Target, an actinomycete DNA-binding transcriptional regulator of the MarR family: MDRIEEFGLLLKALARETDRRINDLLRPLGITASQAEALQLLDRYGPLSLGELGTLLIAEGGHPSRLVDRLVASGFARRENSSDDRRRIEISCTPRGSELARAAREHKEAFRAWLQDQLAGADLGAATAVLETCLTDTPLAETVRQRRERALADEITP

Starting design, a 92-residue minibinder: MEGMSFEEKKKLFIKKLDMRGYEALDYFENYVKKRGIDLNDPEQRENVRQAFRQEYWEMVDDLKEAFGPDIEFLSKEELEAILEGFLNFLLN

The site on the target included S49 to T55, G62 to D69, the strand residues R79 and I89, the loop residue R87, and a helix bearing P139, E142 and T143. Binder helix 1 made most of the starting contacts, while helix 2 faced target H63 and R66. All structures and outcomes were computed rather than measured, with each effect resting on a model's assessment of the predicted interface. Each mutant was built on and compared with the current lead, initially the starting design.

## Mutant 1: position 27

The edit was Y to H at position 27, where the helix 1 tyrosine lay against target L50, H63 and P64. According to the prediction, the mutant bound far worse than the current lead. It could not be placed reliably, so its contacts were unknown, but a smaller, more polar ring probably suited the leucine and proline poorly.

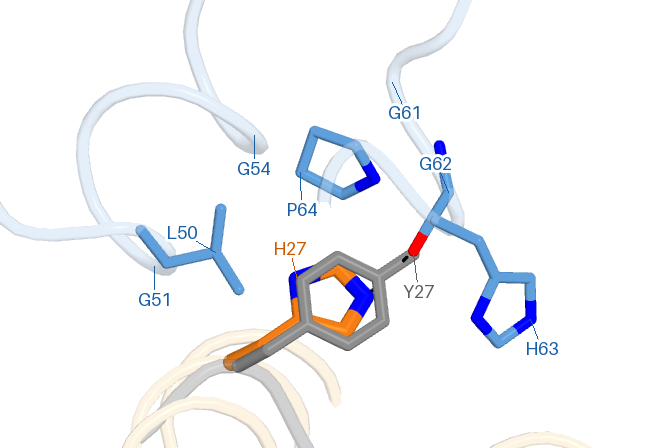
Y to H at position 27 near target L50, H63 and P64, with the old side chain gray, the new one orange and target residues blue. Only one of the repeated predictions is pictured each time, with dashes for its possible hydrogen bonds; some don't hold up in repeat predictions, and the text doesn't count them.

## Mutant 2: position 22

The edit Y to R at position 22 replaced a helix 1 ring that rested on target R87 and hydrogen-bonded to it. Relative to the current lead, it seemed to leave predicted complex formation unaffected, and it was not kept. Binder R22 still lay against target R87 and hydrogen-bonded to the backbone of R86 and R87, perhaps compensating for the lost ring.

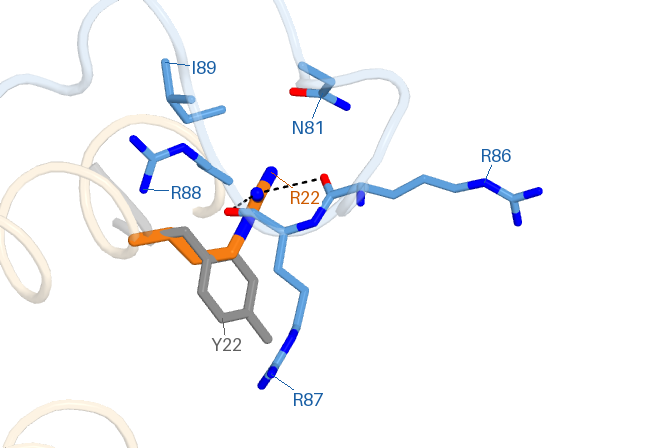
Y to R at position 22, beside target R86 and R87.

## Mutant 3: positions 19, 30 and 55

This mutant combined M to V at position 19, N to S at position 30 and E to R at position 55. The original residues touched target I89, G51 and H63, respectively. Set against the current lead, its computed binding was inferior. No dependable arrangement of the complex emerged, and the loss could not be assigned to one edit.

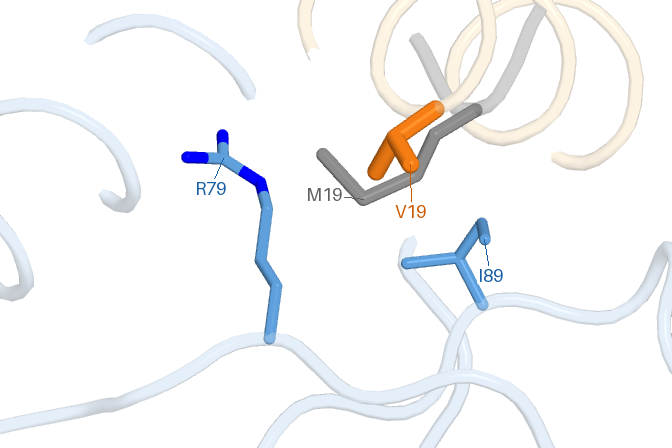
M to V at position 19, with target R79 and I89.

## Mutant 4: position 23

The edit was E to I at position 23 in helix 1. The glutamate had contacted target L50, R79 and I89 and formed a salt bridge with R79. In this mutant, the binder's predicted hold was far weaker. Its placement was uncertain, but isoleucine cannot pair with arginine, suggesting that hydrophobic contact alone was insufficient here.

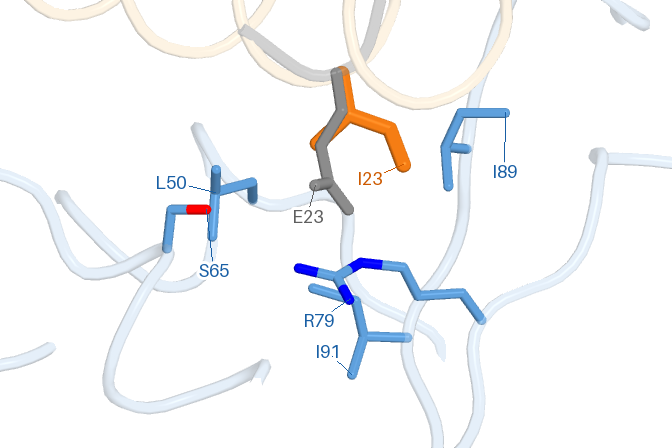
E to I at position 23, overlaid on the earlier design's pose near target L50, R79 and I89.

## Mutant 5: position 22

The edit Y to W at position 22 enlarged the ring that lay on target R87 and hydrogen-bonded to it. Checked in silico, it looked like a downgrade. The model gave no trustworthy binding geometry. Since arginine had been tolerated, the rigid bulk of tryptophan may have been the difficulty.

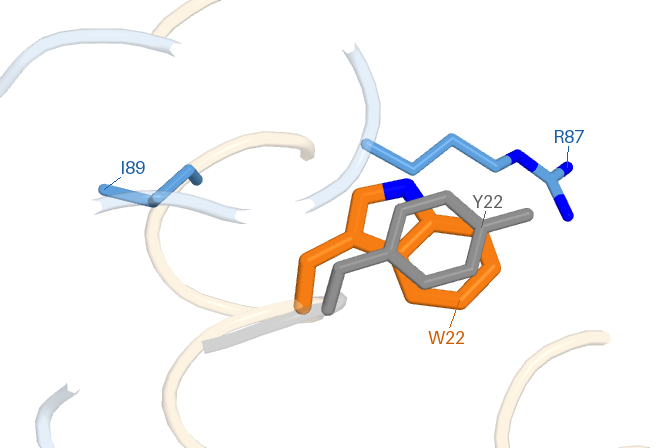
Y to W at position 22, with target R87 and I89.

## Mutant 6: position 34

The edit was K to L at position 34, where the helix 1 lysine touched target P139 and E142 and hydrogen-bonded to T143. The model estimated that this boosted binding, and the mutant became the current lead. Binder L34 sat against target T55 and E142. Compact nonpolar packing was apparently worth more than the flexible lysine's hydrogen bond.

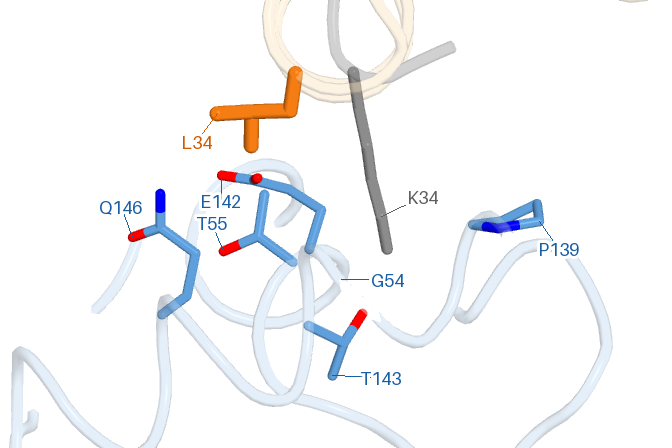
K to L at position 34, among target T55, P139, E142 and T143.

## Mutant 7: position 55

The edit E to Y at position 55 replaced a helix 2 glutamate that leaned on target H63. The mutant was predicted to bind better and became the current lead, carrying L34 and Y55 forward. The tyrosine also met target H63, and binder E58 gained a hydrogen bond to that histidine. Binder Y27 and F28 lost contact with it, and binder R20 lost its hydrogen bond to target S65. An aromatic partner for the histidine, together with the new bond, plausibly outweighed these losses.

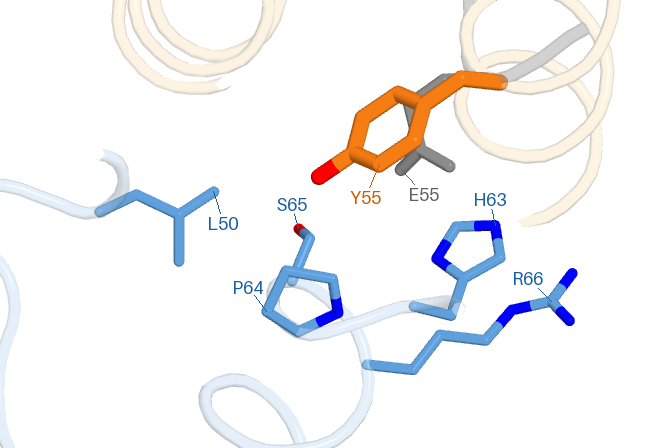
E to Y at position 55, near target H63, S65 and R66.

## Mutant 8: position 26

The edit was D to T at position 26 in helix 1. The aspartate had hydrogen-bonded to target S49 and the backbone of L50 and G51. Relative to the current lead, the edit seemed to strongly disfavor modelled complex formation. Binder T26 lost those bonds and touched target R87 instead. Contacts from binder N30, L34 and R35 were also lost, although helix 2 gained some with target S65 and R66. The carboxylate, well suited to backbone NH groups, probably anchored helix 1.

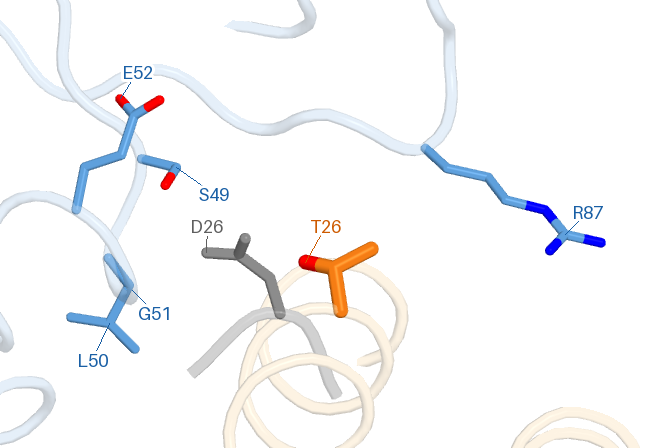
D to T at position 26, with target S49, L50, G51 and R87.

## Mutant 9: position 19

The edit M to Y at position 19 replaced a helix 1 methionine resting on target I89. Against the current lead, predicted binding was inferior. Binder Y19 reached both I89 and R79 of the target, while binder R20 stopped packing against R79. The ring may have displaced a more useful neighboring contact.

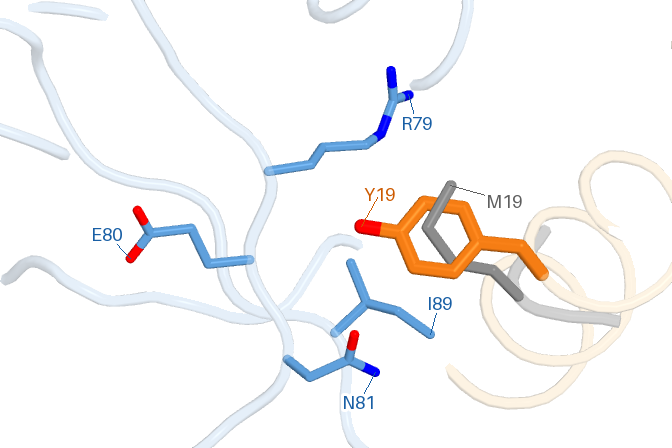
M to Y at position 19, beside target R79 and I89.

## Mutant 10: position 89

The edit was F to E at position 89 in binder helix 3, where the phenylalanine had no consistent target contact. The binder's computed hold was unchanged, and the current lead stayed. Binder E89 formed a salt bridge with target R87. Such pairs can add little when water competes for both charges, which may have applied here.

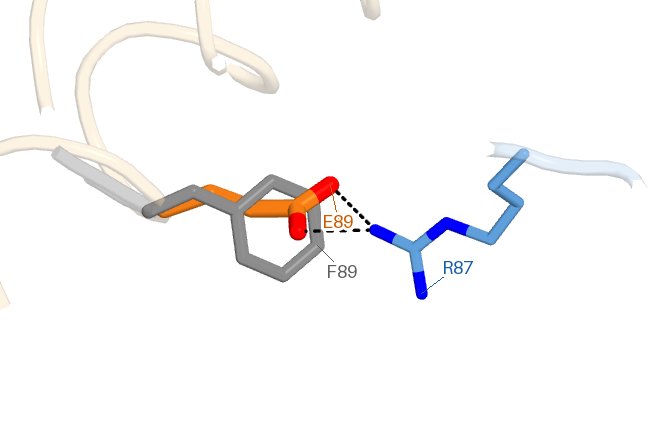
F to E at position 89, with target R87.

## Mutant 11: positions 23, 26 and 34

The edits were E to D at position 23, D to N at position 26 and L to D at position 34. On the target, the glutamate had engaged L50 and R79, the aspartate S49 to G51, and the leucine T55 and E142. In silico, the combination looked like a large downgrade, and it yielded no reliable complex. A shorter reach to target R79, a neutralized anchor or repulsion from target E142 could each have contributed.

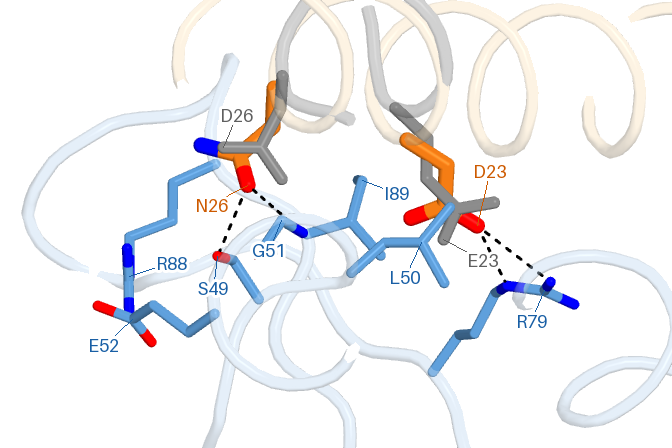
E to D at position 23 and D to N at position 26, near target S49, L50, G51 and R79.

## Mutant 12: positions 23, 27 and 30

This mutant combined E to Q at position 23, Y to T at position 27 and N to S at position 30. The glutamate had met target L50 and R79, the tyrosine L50, G51 and P64, and the asparagine G51 and T55. The model estimated greatly diminished binding and could not position the binder with confidence. Losing the charge and the ring fitted earlier results, although no edit was isolated.

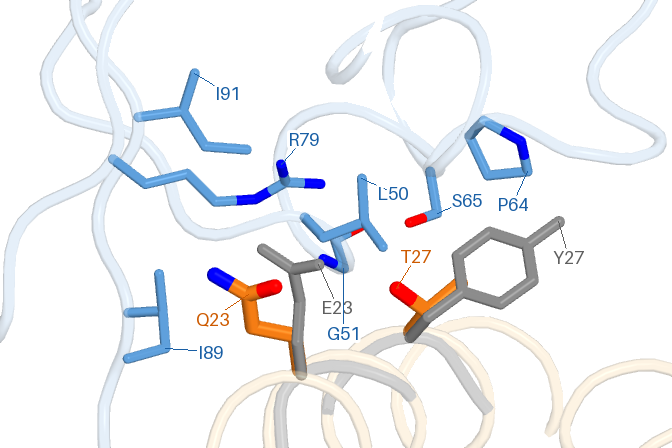
E to Q at position 23 and Y to T at position 27, overlaid on the earlier design's pose near target L50, P64 and R79.

## Mutant 13: positions 34, 35 and 62

The edits were L to H at position 34, R to Y at position 35 and D to Q at position 62. The leucine had touched target T55 and E142, and the arginine target P139. The helix 2 aspartate had formed a salt bridge with target R66, close to the like-charged D69. According to the prediction, the mutant bound far worse than the current lead.

Binder H34 and Y35 retained the packing, with H34 adding a hydrogen bond to target T143, but Q62 only grazed target R66 and D69. Binder Y55 and E58 left target H63 for S65 and R66, respectively, and binder Y27 gained a hydrogen bond to the target G62 backbone. Losing the aspartate's salt bridge may have unsettled helix 2, though the edits were not tested separately.

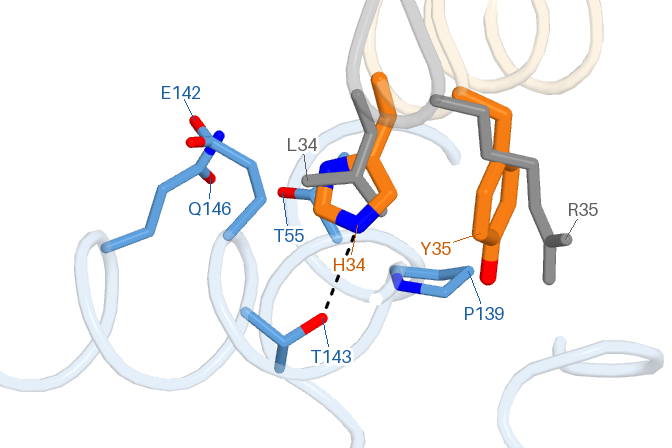
L to H at position 34 and R to Y at position 35, with target T55, P139, E142 and T143.

## Mutant 14: position 29

The edit E to Q at position 29 neutralized a helix 1 residue without lasting target contact. Predicted complex formation seemed unaffected relative to the current lead, and the edit was not retained. The glutamine also stayed out of the interface, the likely reason for the indifference.

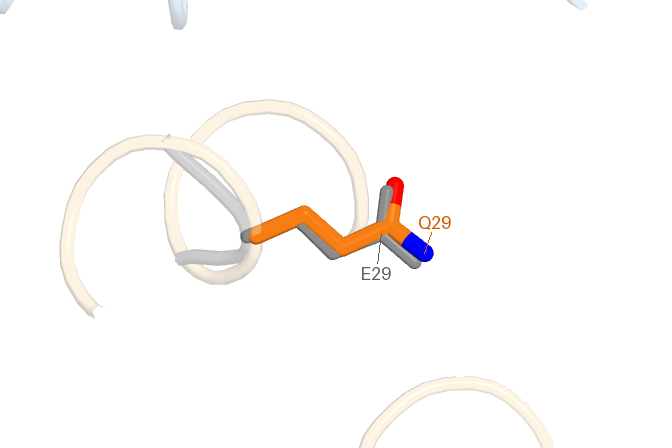
E to Q at position 29, with no target residue near enough to draw.

## Mutant 15: position 34

The edit was L to Y at position 34, where leucine lay against target T55 and E142. Computed binding was indistinguishable from that of the current lead, so leucine stayed. Tyrosine touched the same residues, suggesting that the patch had room for a ring but gained nothing from it.

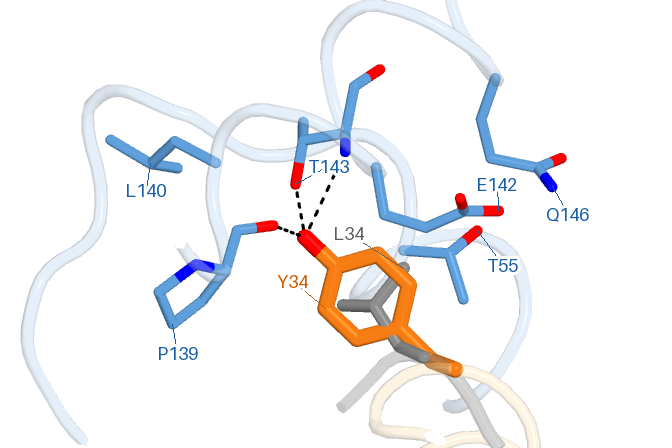
L to Y at position 34, near target T55, P139 and E142.

## Mutant 16: position 27

The edit Y to H at position 27 recurred, now in a design whose tyrosine contacted target L50, G51 and P64. The binder's predicted hold was far weaker than in the current lead. Binder H27 still met target L50 and P64 but no longer G51. That small change hardly explained so large a loss, although histidine's greater polarity may have mattered in both backgrounds.

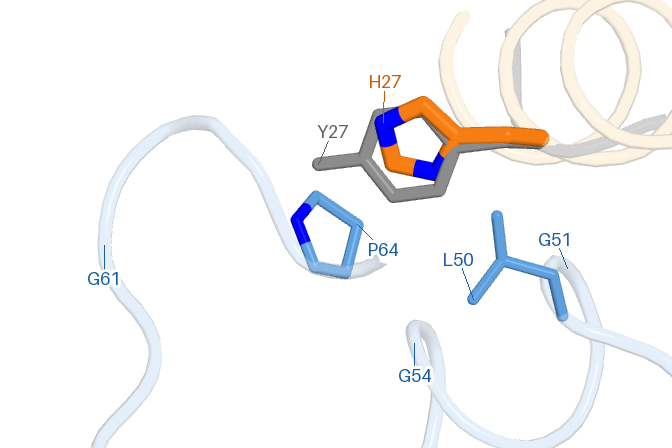
Y to H at position 27, with target L50, G51 and P64.

## Mutant 17: positions 30, 31 and 89

The edits were N to A at position 30, Y to Q at position 31 and F to E at position 89. The asparagine had touched target G51 and T55, while neither aromatic residue made a persistent target contact. Checked in silico, the mutant looked like an upgrade, and it became the current lead. Binder A30 sat on target G51, Q31 just brushed target G54 and T55, and E89 formed a salt bridge with target R87. Since E89 alone had been neutral, the gain probably involved position 30 or 31. Alanine's small size and preference for helices offered one untested explanation.

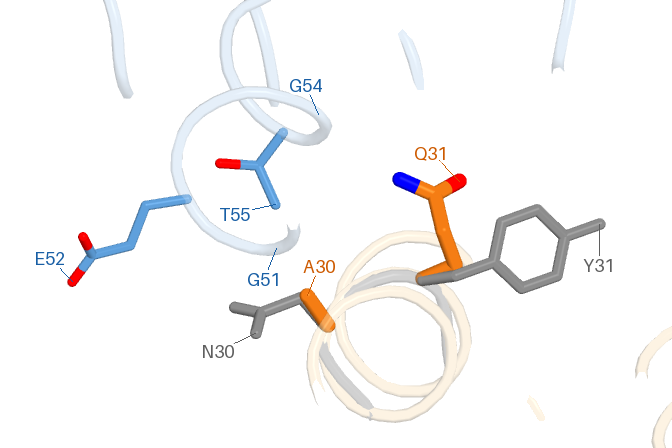
N to A at position 30 and Y to Q at position 31, near target G51, G54 and T55.

## Final design and target preferences

Mutant 17 was the best design overall: MEGMSFEEKKKLFIKKLDMRGYEALDYFEAQVKLRGIDLNDPEQRENVRQAFRQYYWEMVDDLKEAFGPDIEFLSKEELEAILEGFLNELLN

It carried A30, Q31, L34, Y55 and E89, had a confidently modelled interface, and was predicted to bind far better than the starting design.

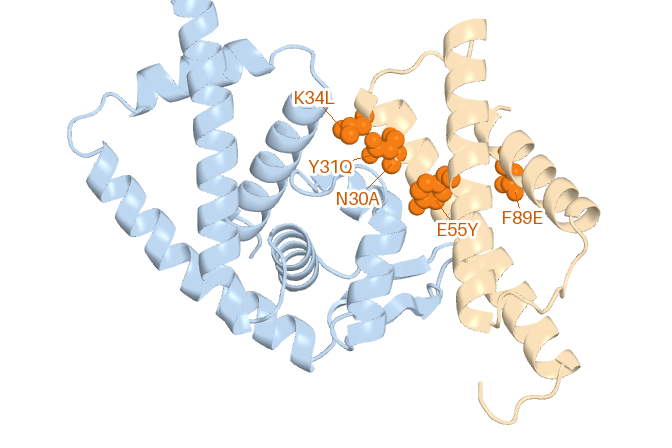
The whole final complex, with the target pale blue, the binder pale orange and side chains that differ from the start as orange spheres.

The predictions favored a helix 1 core of E23 paired with target R79, D26 hydrogen-bonded to target S49 and the adjoining backbone, and Y27 covering target L50 and P64. Isoleucine, threonine and histidine at these respective positions each caused a large predicted loss.

Around that core, they favored leucine over lysine at binder position 34, with tyrosine doing about as well as leucine, and tyrosine at position 55 against target H63. Methionine suited position 19 and tyrosine or arginine suited position 22, while the bulkier Y19 and W22 were choices to avoid. Support for A30, Q31 and E89, and for keeping D62 opposite target R66, came only from combined edits. Overall, the predictions favored preserving the core and refining its edges, where an added contact did not by itself ensure a gain.